The starting design is an 85-residue minibinder that lies across the strands of its target, sporulation protein cse60 from Geobacillus.

Target sequence: MPGQPLFCRAGQDFPSSCGKGKRKRGIAMYKVKVFDKEHEKDLEAAVNDFLARLKDGQLIDVKYSVAAMESEGEQIYCFSAMVIYRT

Starting design: SPNQVVSVRTLRGIIRDLYDMRNLARREGNTSLANFILKVIRFLEIALLDLAPDAEVELIAGFVNLLRRIKRIVDRIEARAKARQ

Modelled complex:
């Protein structure tokens, strides 16, 4: 049972990473664009149109979700995509 | 309805609201809606991975409309539940 904190010496062993080191802006400039369409082909077209505007190396990932539900007199179709990219 | 650019902080608030809606739907016996909301939540949680709180997420109008539809349905369920007891 570790009764003593091994990292109670704040900042000494990891000075630049423990401190408030200045991070370069732009390196952490990831953006996310979330799409939803009621029809699969409409989603595909919207996503592909956006992907075509990205520069080489900007794309990180595309996530996709499909769900449908009927409740309370409504039909909900969820054809969603998430594009994660560098700016 | 227009596209919305929101911060990761704002998106966390939206996700919290969705959890509340999901819990209400479960409580009222609408497990299909509750499961659907949870799927939307899990999808949005991907956007939170390793992003700073001030990072931006752009929700395209279709997705904003989806969130509004979910809220309308849940509001009707809540209104009926209050009217019952």

All the structures here, and the direction of every change in binding, come from computation and have not been checked by experiment.

Three parts of the binder meet the target. Its second helix rests on the strands, with Phe36 against the target's Ala67 to Met69 stretch and Phe43 over target Ser65 and Met82. Its second strand and the following loop run alongside target Val32 to Val34, joined to them by backbone hydrogen bonds. Its third helix adds hydrophobic contacts and offers arginines to target Glu72 and Glu74. Each step is compared with the working design, the highest-ranked version up to that point.

The first step changes binder Arg80 to Asn, in the third helix, where the arginine forms a salt bridge with target Glu72. Predicted affinity is essentially unchanged, and Arg80 stays. The asparagine makes no lasting contact, and a hydrogen bond from binder Asn30 to target Ser71 also disappears. The salt bridge probably contributes little, as is common where water competes for the charges.

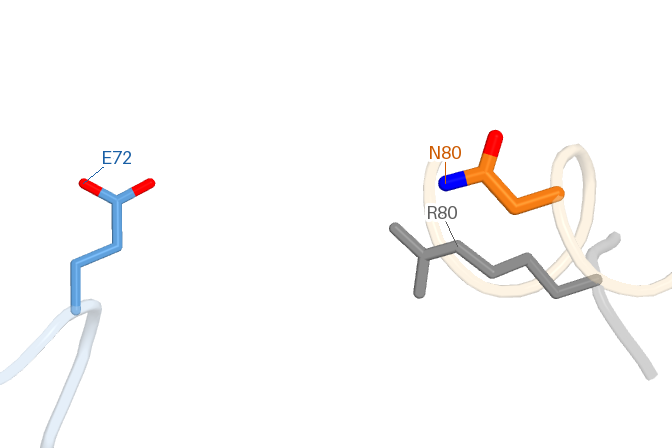
Arg80 to Asn near target Glu72, with the old side chain in gray, the new one in orange and the target in blue. In every panel, a dashed line is a polar contact in that particular model; some don't hold up in repeat predictions, and the text doesn't count them.

Next comes Ser32 to Trp, in the binder's second helix, where the serine only grazes target Met69. The variant ranks far lower and is dropped. It cannot be placed reliably on the target, so there are no new contacts to read. A plausible explanation is that the bulky indole has no room so close to the target's strand.

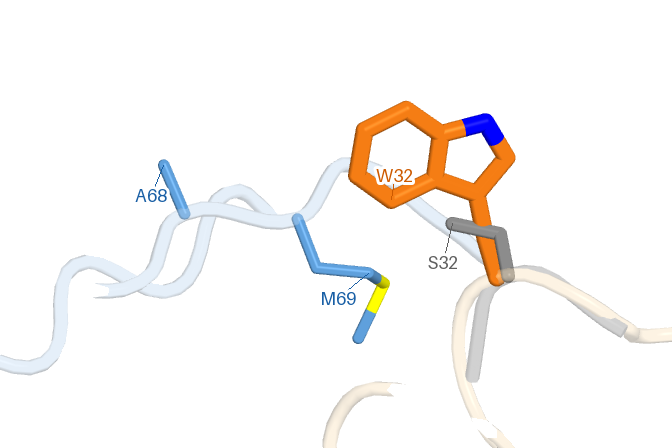
Ser32 to Trp, laid onto the earlier design's pose, beside target Ala68 and Met69.

At the far end of that helix, Asp50 to Tyr replaces a residue with no stable target contact. Predicted affinity increases greatly, and Tyr50 enters the working design. Its ring lies against target Tyr30 and Ile84, while binder Ala47 gains a contact with target Val32 and binder Leu51 with target Lys31. The aromatic side chain likely covers a nonpolar patch that a short, charged aspartate cannot use.

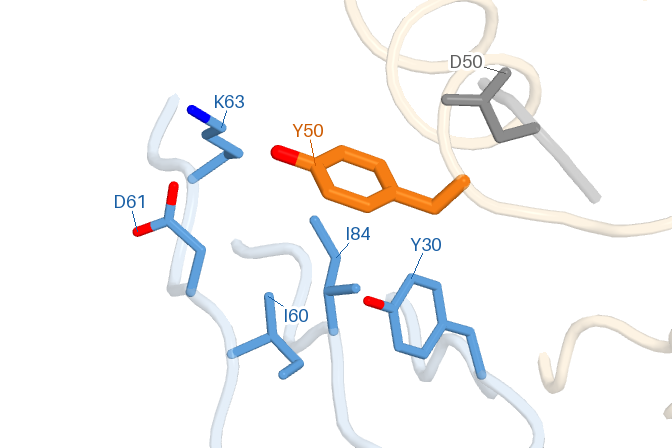
Asp50 to Tyr, with the old binder laid onto the new pose, near target Tyr30, Lys63 and Ile84.

Ile73 to Met alters a third-helix residue that leans on target Glu72 and Glu74. The predicted effect is neutral, so isoleucine remains. Methionine keeps Glu74 and reaches target Met69 and Ile76, but both it and binder Ile77 are now out of contact with Glu72. This looks like an exchange of contacts of similar worth.

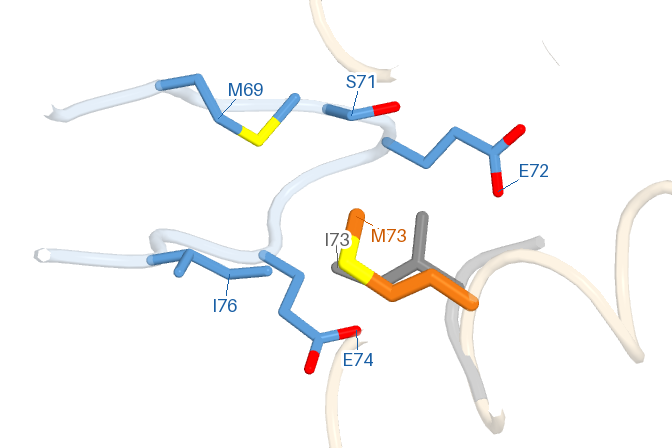
Ile73 to Met among target Met69, Glu72, Glu74 and Ile76.

The following step makes two replacements in the second helix, Leu33 to Ile and Phe36 to Leu. Leu33 touches target Met69, and Phe36 spreads over target Ala67, Ala68, Met69, Ile76 and Cys78. The pair is computed to be favorable, and both are carried forward. Ile33 still meets Met69, Leu36 retains Ala67, Met69 and Ile76, and binder Ser32 now settles against Met69. A smaller residue at 36 may let the helix sit more comfortably, although this step alone cannot divide the credit.

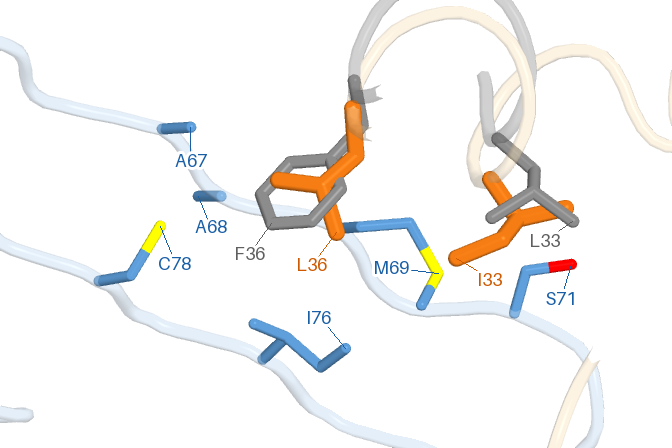
Leu33 to Ile and Phe36 to Leu, facing target Ala67, Met69, Ile76 and Cys78.

Leu36 to Phe then restores the ring while leaving Ile33 in place, removing the leucine that meets target Ala67, Met69 and Ile76. This version ranks lower, so Leu36 stays. Phenylalanine picks up target Ala68 and Cys78 but loses Ile76. Binder Ser32 also parts from Met69, and binder Ile73 and Ile77 from target Glu72. The comparison isolates a preference for leucine, perhaps because the ring disturbs the packing around it.

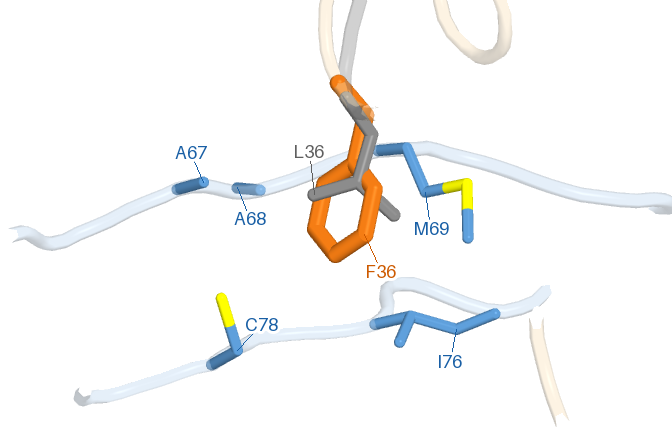
Leu36 to Phe with target Ala67, Ala68, Met69, Ile76 and Cys78.

Ser32 to Leu and Phe43 to Tyr arrive together. The binder's serine rests on target Met69, and its phenylalanine sits among target Lys63, Tyr64, Ser65, Ser80, Ala81 and Met82. The predicted effect is strongly negative, and neither is kept. No dependable bound arrangement emerges. Leucine may crowd position 32, as tryptophan seemed to, or the tyrosine hydroxyl may fit poorly in its site; the two causes cannot be separated.

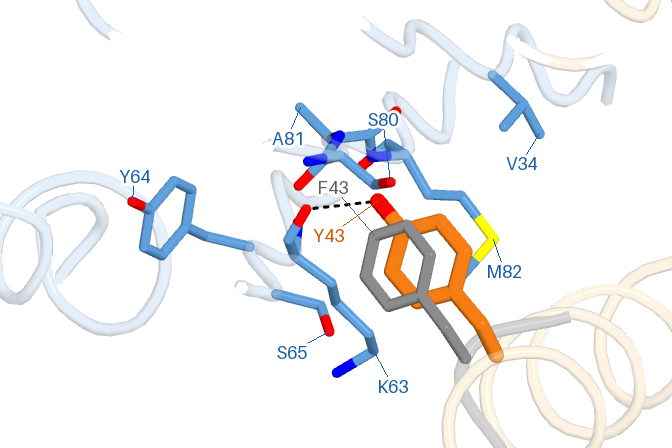
Phe43 to Tyr amid target Lys63, Tyr64, Ser65, Ser80 and Met82.

One helical turn along, Ala47 to Ile enlarges a binder residue that touches target Val32 and Met82. The replacement is predicted to be severely damaging, and alanine is retained. The modelled complex is too uncertain to assign contacts. Alanine probably fills the available space already, so a branched side chain would push the helix away despite its suitably nonpolar chemistry.

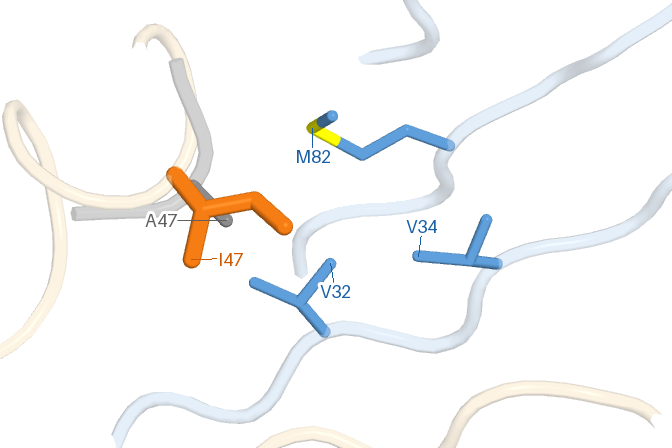
Ala47 to Ile opposite target Val32, Val34 and Met82.

Phe43 to Asp swaps out the binder ring that covers target Lys63 to Ser65 and Ser80 to Met82. Predicted affinity decreases sharply, and the working design keeps Phe43. The variant has no trustworthy position on the target. The likely cost is twofold: nonpolar packing is lost, and a charged group would have to shed water to enter the interface.

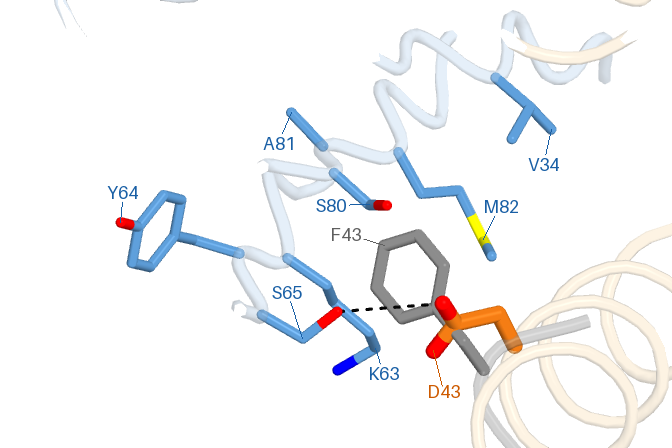
Phe43 to Asp with target Lys63, Ser65, Ser80 and Met82.

In the loop after the binder's second strand, the replacement is Ile60 to Thr. Isoleucine contacts target Lys33, Val34 and Phe35, and its backbone hydrogen-bonds to that of Val34. The change is predicted to be advantageous, and Thr60 joins the working design. Threonine preserves all those contacts and adds a side-chain hydrogen bond to the Val34 backbone. It branches as isoleucine does, and its hydroxyl probably helps secure the end of the strand pairing.

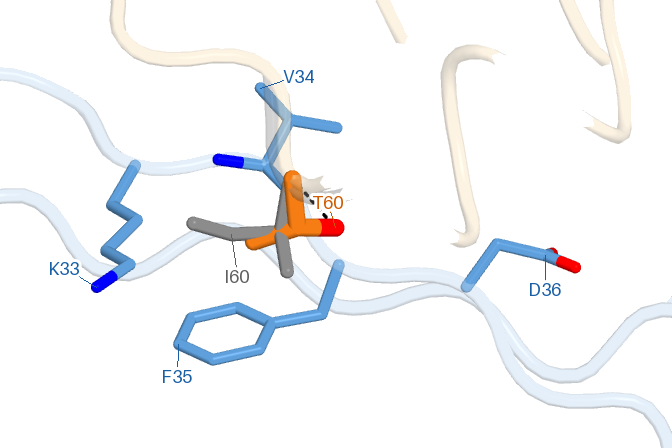
Ile60 to Thr, with the old binder laid onto the new pose, alongside target Lys33, Val34 and Phe35.

Asp54 to Phe concerns the loop after the second helix, where the aspartate has no persistent partner on the target. The ranking hardly moves, and Asp54 stays. Phenylalanine does reach target Met29, but a hydrophobic contact made from a possibly mobile loop may be too loose to matter.

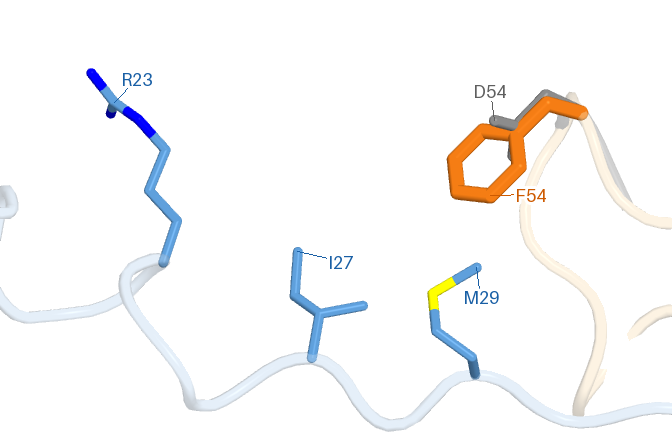
Asp54 to Phe near target Arg23, Ile27 and Met29.

Another step combines Tyr50 to Trp with Arg80 to Pro. The tyrosine lies on target Tyr30 and Ile84, and the arginine pairs with target Glu72. Together they are computed to be neutral, and neither is adopted. Tryptophan holds the same partners and adds the target's Ile60, while proline gives up the salt bridge. Position 50 appears to accept another large aromatic, though a gain at one site could be masking a loss at the other.

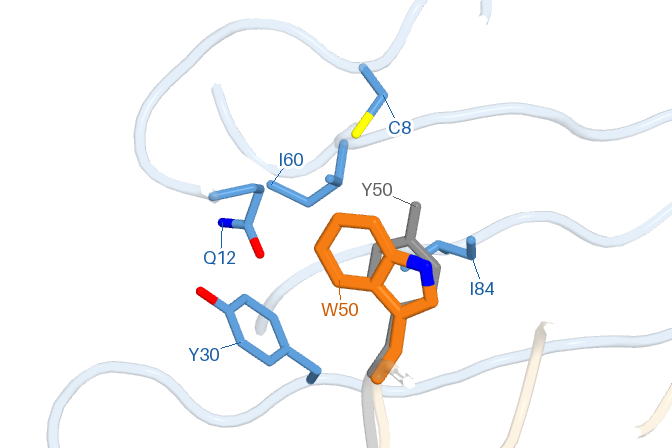
Tyr50 to Trp, with the old binder laid onto the new pose, near target Tyr30, Ile60 and Ile84.

Glu58 to Asp shortens a side chain in the binder's second strand. The glutamate lies against target Lys33 and forms a salt bridge with it, while its backbone hydrogen-bonds to target Val32 and Val34. The variant ranks level with the working design, which keeps Glu58. Aspartate makes all the same interactions, presumably because the charge is conserved and backbone pairing depends little on side-chain length.

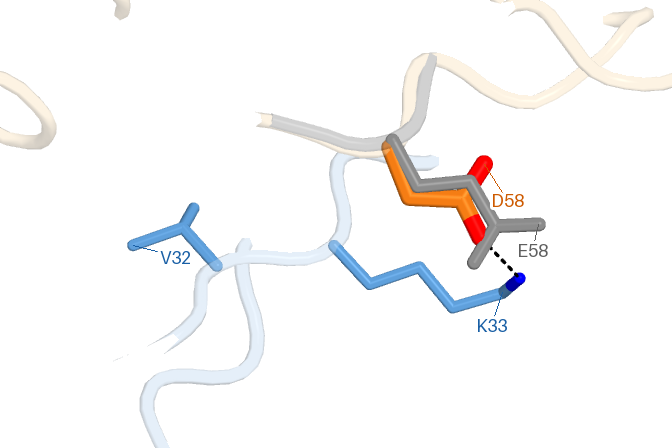
Glu58 to Asp, with the old binder laid onto the new pose, beside target Val32 and Lys33.

Val6 to Leu is then paired with Phe43 to Ile. Val6, in the binder's first strand, makes no regular target contact, whereas Phe43 occupies its broad site around target Ser65 and Met82. The pair is predicted to be tolerated, without gain, and is not carried forward. Binder Leu6 stays off the target, and Ile43 touches only Ser65. Binder Leu36, Ala47 and Thr60 each lose some packing, while Ser32 gains a hydrogen bond to the backbone of target Glu70. The contacts do not readily explain the even result, but the contrast with aspartate suggests that nonpolar character matters more at 43 than the ring itself.

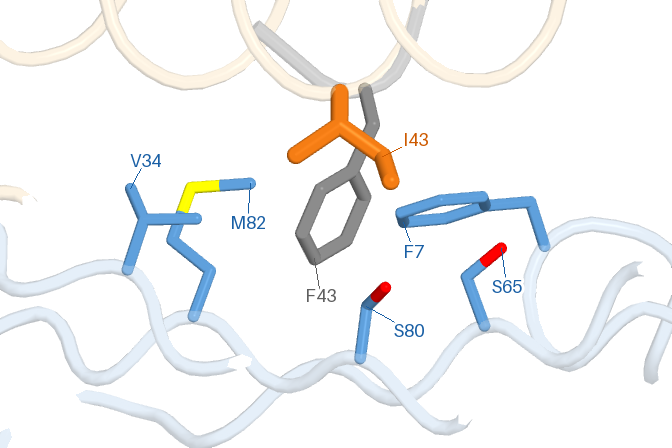
Phe43 to Ile, with the old binder laid onto the new pose, near target Ser65, Ser80 and Met82.

Leu36 to Ile moves the branch point of the binder side chain that meets target Ala67, Met69 and Ile76. Predicted affinity holds steady, and leucine remains. Isoleucine trades Ile76 for target Ala68, suggesting that either aliphatic shape of this size suits the site.

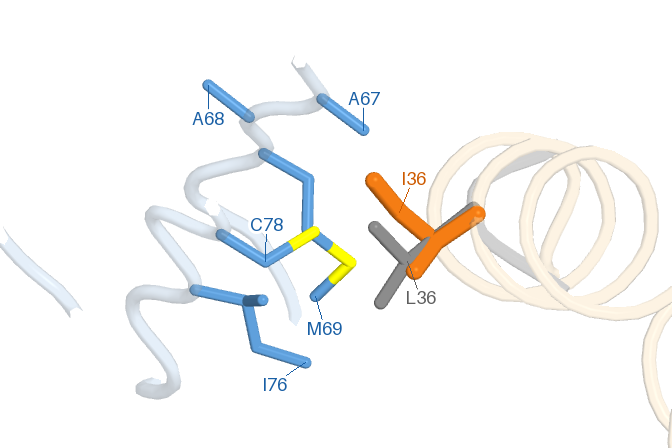
Leu36 to Ile facing target Ala67, Ala68, Met69 and Ile76.

Asp17 to Leu, in the binder's first helix, comes with Lys71 to Trp, in its third. The aspartate brushes target Pro5 and Leu6, and the lysine just reaches target Gln4. The predicted effect is negligible, and the working design is left as it is. Leu17 has no lasting contact, while Trp71 meets target Leu6 and Arg9. Packing on this N-terminal segment may be worth little, or the two replacements may offset each other.

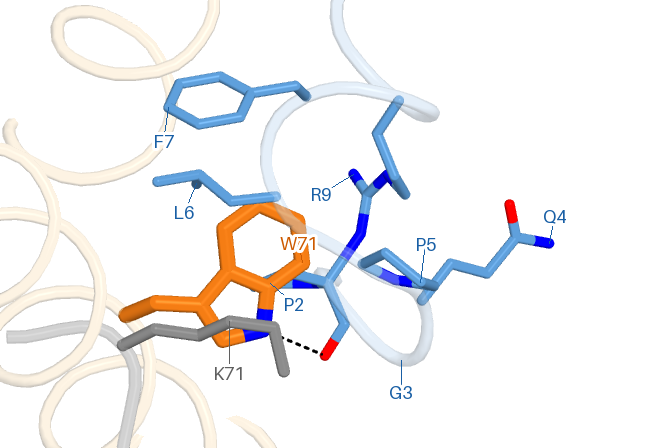
Lys71 to Trp near target Gln4, Pro5, Leu6 and Arg9.

The best design overall carries Leu33 to Ile, Phe36 to Leu, Asp50 to Tyr and Ile60 to Thr. It ranks far higher than the start, and its interface is predicted with confidence.

Final design: SPNQVVSVRTLRGIIRDLYDMRNLARREGNTSIANLILKVIRFLEIALLYLAPDAEVELTAGFVNLLRRIKRIVDRIEARAKARQ

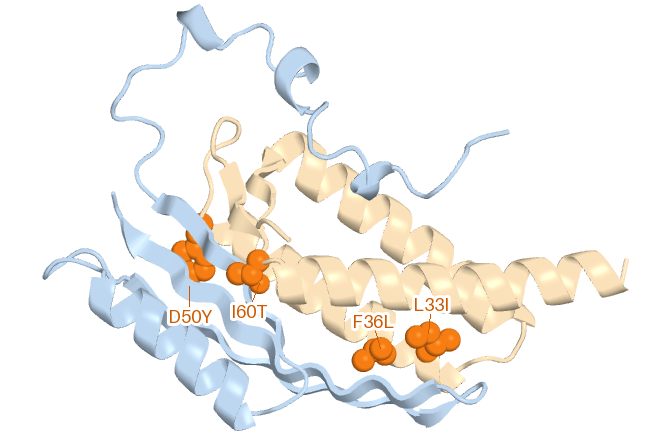
The whole final complex, with the target in pale blue, the binder in pale orange and side chains that differ from the start as orange spheres.

Against this target, the predictions favor a helix with carefully sized nonpolar side chains lying across the strands. On the binder, that means an aromatic at 50 to cover target Tyr30 and Ile84, leucine or isoleucine rather than phenylalanine at 36, a hydrophobic residue such as phenylalanine at 43, and small residues at 32 and 47. They also favor backbone pairing with target Val32 to Val34, with either acidic residue at binder position 58 and threonine at 60 to add a hydrogen bond. The salt bridge from binder Arg80 seems dispensable, and extra aromatic contacts from 54 or 71 bring no evident predicted gain. The things to avoid are bulk at 32 or 47 and a negative charge at 43.